The target is ubiquitin-fold modifier-conjugating enzyme 1 from teleost fish, and the binder is a designed miniprotein.

Target sequence: MADDATRKAVSDIPLLKTNSGPRDKELWVQRLREEYLALIKYVENNKVADNDWFRLESNKEGTRWFGKCWYIHDLMKYEFDVEFDIPVTYPTTAPEVAIPELDGKTAKMYRGGKICLTDHFKPLWARNVPKFGLAHLMALGLGPWLAVEIPDLISKGIVVHKEQQNN

Starting binder sequence: MSKKKKKKKKKKREKKRERNREITKLLAKYVAKKPLITSEEFFIYSELFTALMNGKKLEKALKKNKKLRKLYEKLLKMYEEQQAKQ

Here is the predicted structure of the unmutated complex.
């Protein structure tokens, strides 16, 4: 019975249409509106599913993005700061998401805390230009990375819940 | 809860978490083989990824969505075949 309402909500998550980067003036403004709409719908879908796992915001120009993401492990909520810049070749090139506080703490990460997505992500992104946007980056890039890597870092004692830290 | 029961419960949670981690990797490979991703496919893939992140919500999500459950069962079978070879 929830299938009809759920199916309608899912069909409303937009694929992006405008093929423009941050230097394309009016077309970038149009693209940015599509990005925010897609992010809002994805976040709302996550809230309905009781799985609100990230928040993002940007500077005025939409070129620097930052926020927080959360991962639940043994009923404890781990929080990470995330950030990325929109590349000049966006949307052809996906942004490189960084978690600066984890810089140097895992082999699945480049300099500056930039997460190393699977070998499969870049070809997937490329095949779906310009339909993929920041919501897709979060859902298909960062989310899976967290699910694979954070439990391992917790088990190694590299990531510790804030209640267990002396500050 | 006794010390013995707490240790056994912790082991079960760790085992389930490792399974979900491996199934997440399998799902990433599965998604990468698709030539194009539709809005419906995005929902199915993204929901399964997030359900695997939060294992308590996995069972609830699988009950709600037959397509999501079928995909998960396919991935679980692949995972079990990998485990049988070890």

The structures described here, and every gain, loss or lack of change, were computed and not measured in a laboratory.

The first variant carried the mutation Phe42 to Leu, in the binder's helix 2. It was predicted to destabilize the complex strongly. In the starting design, Phe42 sat against the target's Ile13, His136, Ala139 and Leu140. With Leu there, the model could no longer place the binder with confidence. Leu is greasy too, but it is smaller and has no aromatic ring, so it probably filled this pocket less well. The starting design remained the working design.

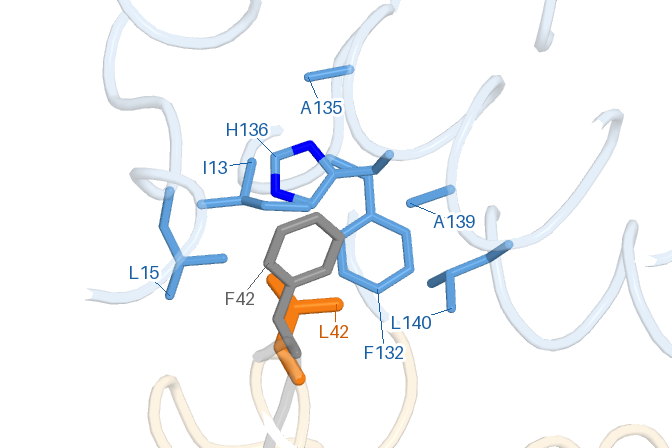
Phe42 to Leu near the target's Ile13, His136, Ala139 and Leu140, with the old side chain in gray, the new one in orange and the target's residues in blue. Throughout, dashed lines are the polar contacts of just the one model drawn; the text goes by what most predictions agree on, which may be fewer bonds.

Next came Leu36 to Glu, in the loop between helices 1 and 2. This mutation was predicted to be helpful, and the variant became the working design. Leu36 had made only glancing contact with the target's Arg127, Asn128 and Lys131, whereas Glu36 formed a salt bridge with Lys131. A negative charge beside a positive one is the likely reason for the gain. Nearby, the binder's Ser39 picked up a side-chain hydrogen bond to the backbone of Ser11, and Phe42 shifted its packing from Ile13 towards Pro14.

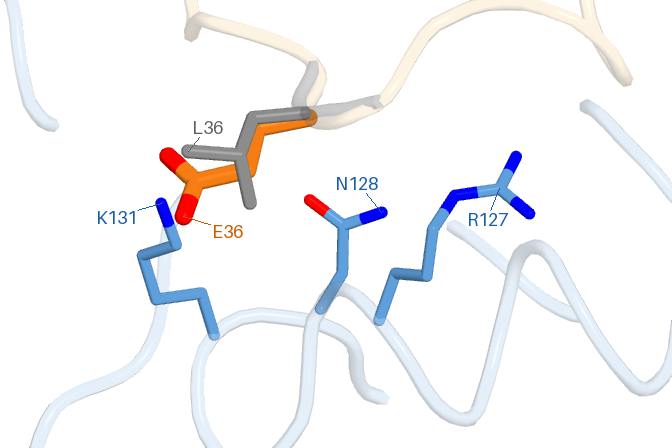
Leu36 to Glu beside the target's Arg127, Asn128 and Lys131.

Phe49 to Met was then tried, further along helix 2. The result was a large predicted loss. Phe49 had rested on the target's Leu140 and Pro144; the Met variant gave no reliable placement at all. Met is hydrophobic but flexible and not aromatic, which suggests that a flat, rigid ring suits this spot better. The working design was unchanged.

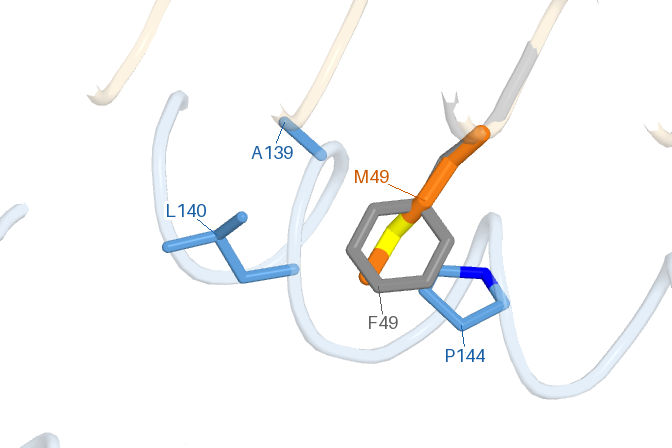
Phe49 to Met, laid onto the earlier design's pose, near the target's Ala139, Leu140 and Pro144.

In helix 1, Lys25 was mutated to Gly. This was predicted to be severely damaging, and the mutation was dropped. The long side chain of Lys25 had lain against the target's Val148, and Gly has no side chain with which to replace it. Losing that one contact hardly seems enough to explain why the modelled binding mode became uncertain, so part of the cause stays open.

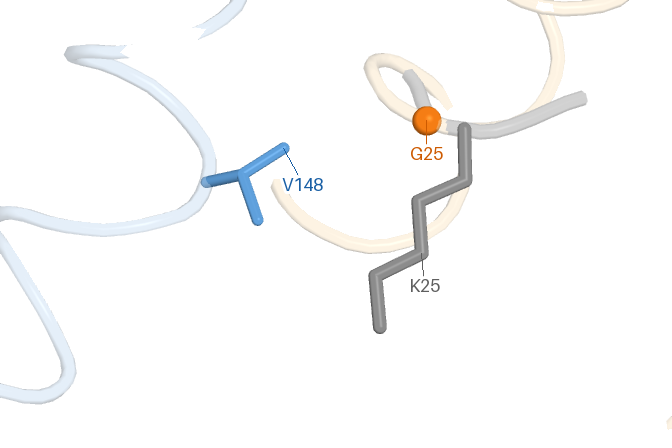
Lys25 to Gly at the target's Val148.

Position 42 was tested again, this time with Phe42 to Asn. The variant was predicted to destabilize the complex strongly and was not kept. In the working design, Phe42 touched the target's Pro14, Tyr42, His136, Ala139 and Leu140, and with Asn the model lost its confident placement. Asn is both smaller than Phe and polar, a poor match, presumably, for a largely greasy pocket.

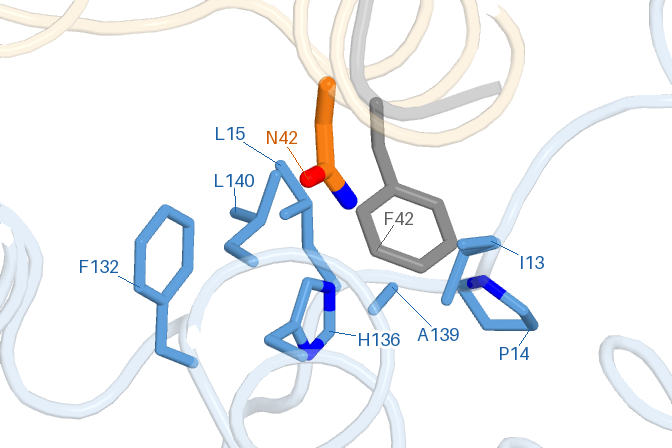
Phe42 to Asn among the target's Ile13, Pro14, His136, Ala139 and Leu140.

Ala32 to Gly followed, near the end of helix 1. It was predicted to be advantageous and was carried forward. Ala32 had packed on the target's His120, and its backbone had hydrogen-bonded to Arg127; Gly32 gave up the packing but kept the backbone bond. Elsewhere, the binder's Arg17 gained a hydrogen bond to His73, while Ser39 lost its bond to the backbone of Ser11. These mixed changes don't clearly account for the gain.

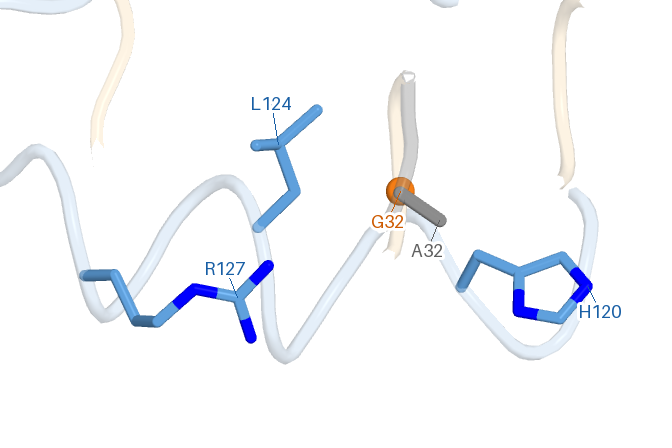
Ala32 to Gly near the target's His120, Leu124 and Arg127.

A triple variant combined Arg21 to Glu and Ala28 to Val, both in helix 1, with Glu36 to Leu in the loop. Together they brought a large predicted loss, and the working design stayed as it was. Arg21 had packed on the target's Val148 and Pro151 and hydrogen-bonded through its side chain to the backbone of Val148. Ala28 had only brushed Thr118 and His120, and Glu36 had held its salt bridge with Lys131. No confident placement survived. Two charged groups were altered at once, which may have contributed, but the trial can't say which mutation did the harm.

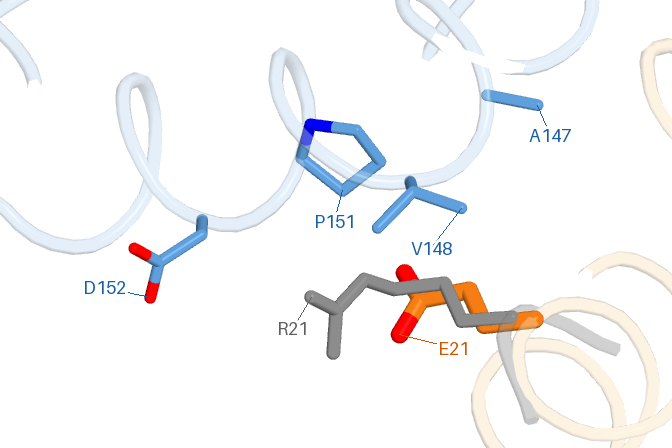
Arg21 to Glu, one of the three mutations, near the target's Ala147, Val148, Pro151 and Asp152.

Another triple variant joined Lys29 to Gln in helix 1, Glu36 to Arg in the loop and Phe49 to His in helix 2. The set was predicted to be very harmful and was rejected. Before the change, Lys29 packed on the target's His120, Glu36 paired with Lys131, and Phe49 covered Leu140 and Pro144. Afterwards the binder had no dependable position. Arg36 would place positive charge near Lys131, a probable source of repulsion, though the three effects can't be separated.

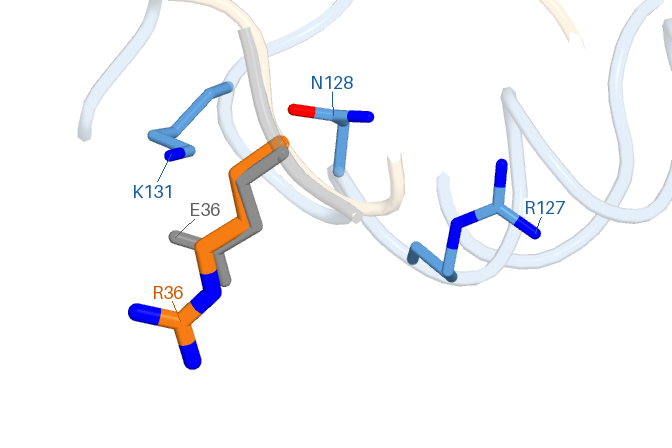
Glu36 to Arg, laid onto the earlier design's pose, beside the target's Arg127, Asn128 and Lys131.

Lys34 to Trp, in the loop, was predicted to be strongly destabilizing, so Lys34 was retained. The local contact did not change: the backbone at position 34 still hydrogen-bonded to the target's Arg127. The differences lay elsewhere. The binder's Arg13 lost its salt bridge with Asp74, and Arg17 lost both its hydrogen bond to His73 and its packing there, while Tyr45 gained contacts with Ala139. Bulky Trp may have shifted the binder enough to cost helix 1 its polar contacts.

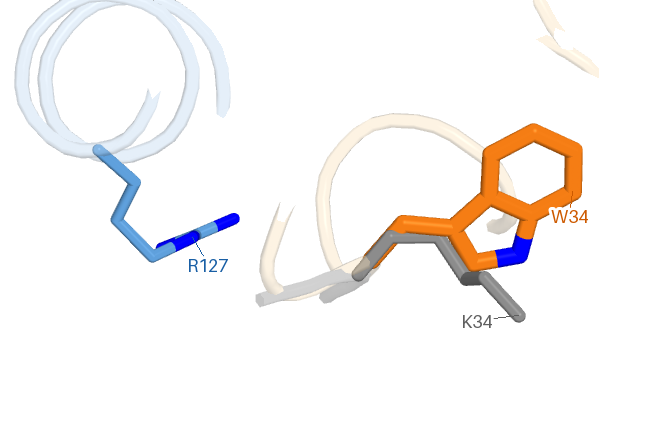
Lys34 to Trp near the target's Arg127.

The next variant returned to helix 2 with Phe42 to Val. It gave a plain predicted loss and was set aside. Val42 still packed on the target's Ile13 and His136 but no longer reached Ala139 and Leu140, as would be expected of a shorter side chain. Size alone doesn't explain the whole series, since the larger Leu had fared worse, albeit in the starting design.

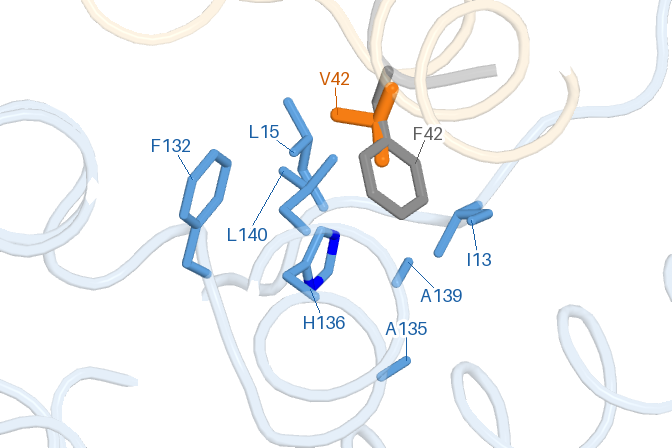
Phe42 to Val facing the target's Ile13, His136, Ala139 and Leu140.

One position along, Phe43 was mutated to Asn. This was predicted to stabilize the complex, and the variant became the working design. Phe43 had packed only on the target's Ser11. Asn43 packed on Asp12 and Ile13, and its side chain hydrogen-bonded to the backbone of Ile13. A polar side chain that can form such a bond probably suits this stretch better than a greasy ring.

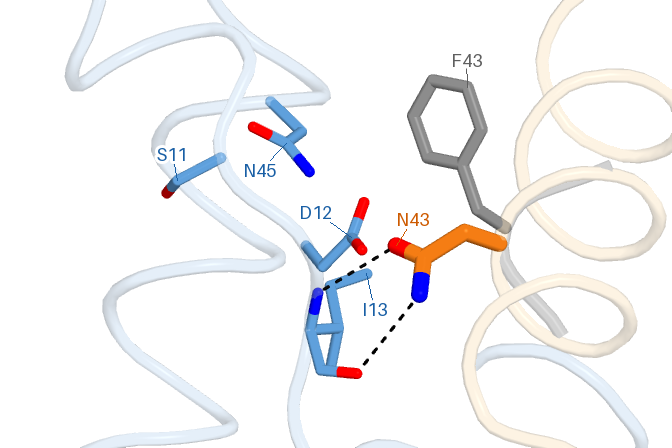
Phe43 to Asn beside the target's Ser11, Asp12 and Ile13.

Three mutations then came together: Ala28 to Ile in helix 1, Ser39 to Thr in helix 2 and Lys57 to Asn in helix 3. The combination was predicted to be helpful and was carried forward. Ala28 had made no steady contact, while Ile28 packed on the target's His120 and Pro144. Ser39 had bonded to the backbone of Ile13 and packed on Leu15; Thr39 only grazed them. Lys57 gave up a salt bridge with Asp50, and Asn57 instead hydrogen-bonded to the backbone of Ala49. The added greasy surface of Ile28 is a plausible source of the gain, but no single mutation can be credited.

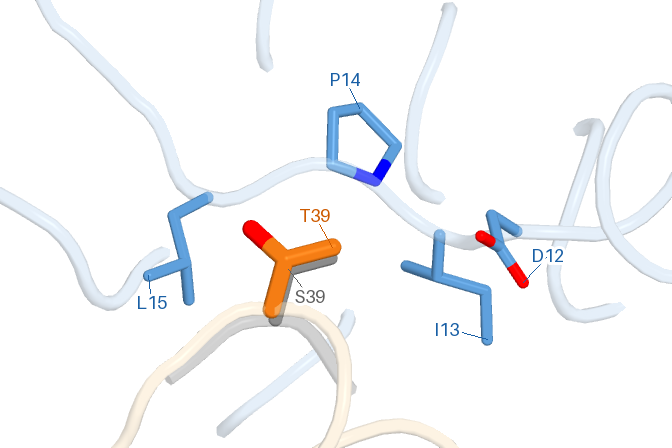
Ser39 to Thr, one of the three mutations, near the target's Asp12, Ile13 and Leu15.

Ile37 to Trp, in the loop, was predicted to be damaging, and Ile37 stayed. Trp37 kept the packing on the target's Leu124 and Phe132 and added Leu140, but its backbone hydrogen bond moved from Asn128 to Lys131. The neighbouring Pro35 lost its backbone bond to Arg127, and Glu36 lost its salt bridge with Lys131. The larger ring system seems to have gained surface at the expense of the loop's other contacts.

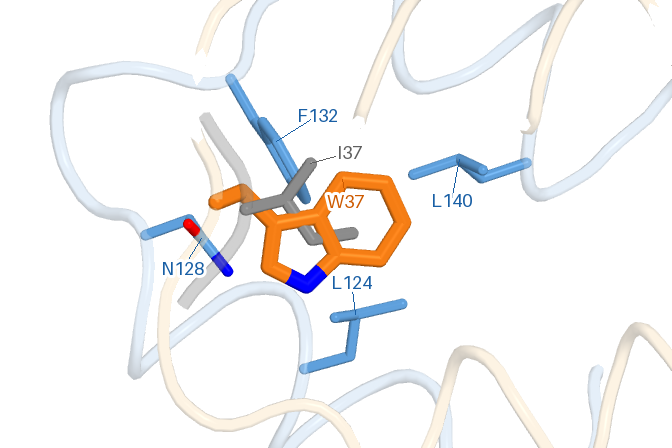
Ile37 to Trp near the target's Leu124, Asn128, Phe132 and Leu140.

Ile37 to Trp was tried again, now alongside Lys33 to Glu at the end of helix 1 and Thr39 to Leu in helix 2. A large predicted loss followed, and the working design did not change. Lys33 and Thr39 had touched the target only lightly, at Arg127 and at Ile13 and Leu15 respectively, whereas Ile37 was well packed. The model found no confident placement for the trio. Trp37 had already been unfavorable alone, but what the other two added is unknown.

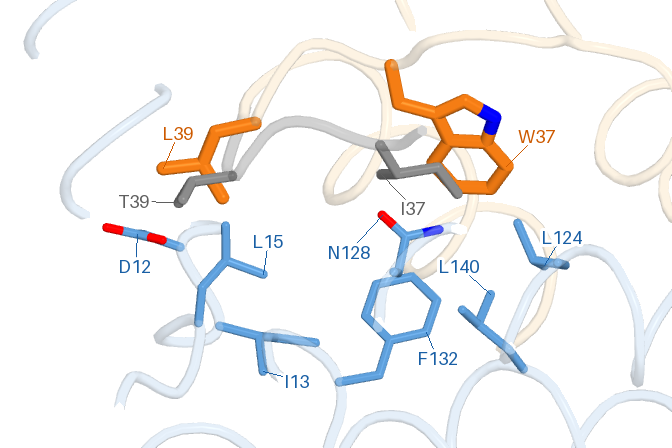
Ile37 to Trp and Thr39 to Leu, near the target's Ile13, Leu15, Leu124 and Phe132.

Lys64 to Arg, in helix 3, was predicted to be harmless, with essentially no change, and was not carried forward. Lys64 had no steady contact with the target, and Arg64 only skimmed Val10. Swapping one positive residue for another at the edge of the interface would be expected to matter little.

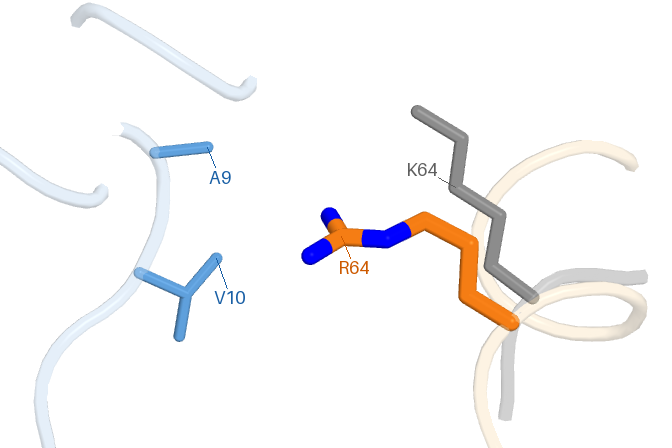
Lys64 to Arg near the target's Ala9 and Val10.

Glu36 to Asp, in the loop, was likewise predicted to be tolerated, with no real difference, and Glu36 was kept. Asp36 preserved the salt bridge with the target's Lys131. Close by, Pro35 lost its backbone bond to Arg127 while Ile37 gained one to Lys131. Keeping the negative charge probably explains the neutral result.

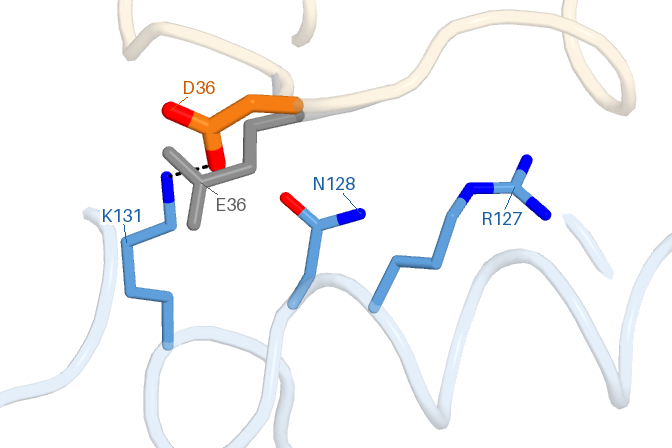
Glu36 to Asp beside the target's Arg127, Asn128 and Lys131.

The best design overall was therefore the one that took on Ile28, Thr39 and Asn57, on top of Glu36, Gly32 and Asn43. It was predicted to be far better than the starting design.

Final binder sequence: MSKKKKKKKKKKREKKRERNREITKLLIKYVGKKPEITTEEFNIYSELFTALMNGKNLEKALKKNKKLRKLYEKLLKMYEEQQAKQ

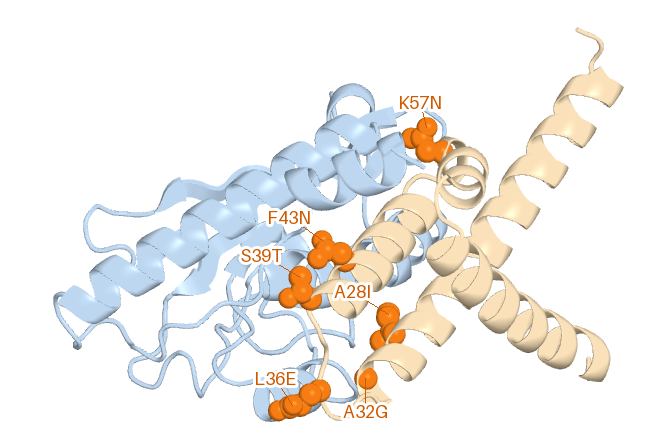
The whole final complex, with the target in pale blue, the binder in pale orange and the side chains that differ from the start as orange spheres.

Taken together, the predictions favor a binder that gives this target a greasy centre with polar and charged contacts around it. Position 42 calls for Phe against Ile13, His136, Ala139 and Leu140: Leu, Val and Asn were all predicted to be worse. Phe also looks best at 49, over Leu140 and Pro144, where Met failed alone and His failed in company. Ile37 fits beside Leu124 and Phe132, and Trp there is best avoided.

At position 36, a negative side chain facing Lys131 is favored, and Glu and Asp appear interchangeable. Asn43 suits the backbone near Ile13 better than Phe did. In helix 1, Lys25 should not be cut back to Gly, although Gly was favored at 32. Arg13 and Arg17, which meet Asp74 and His73, were never mutated, but their contacts faded in the poor Trp34 variant, so bulk at 34 is a risk. Arg21 also seems worth keeping for its contacts with Val148 and Pro151, though its replacement was tested only in a group. Ile28, Thr39 and Asn57 are favored as a set, and their separate worth remains unsettled.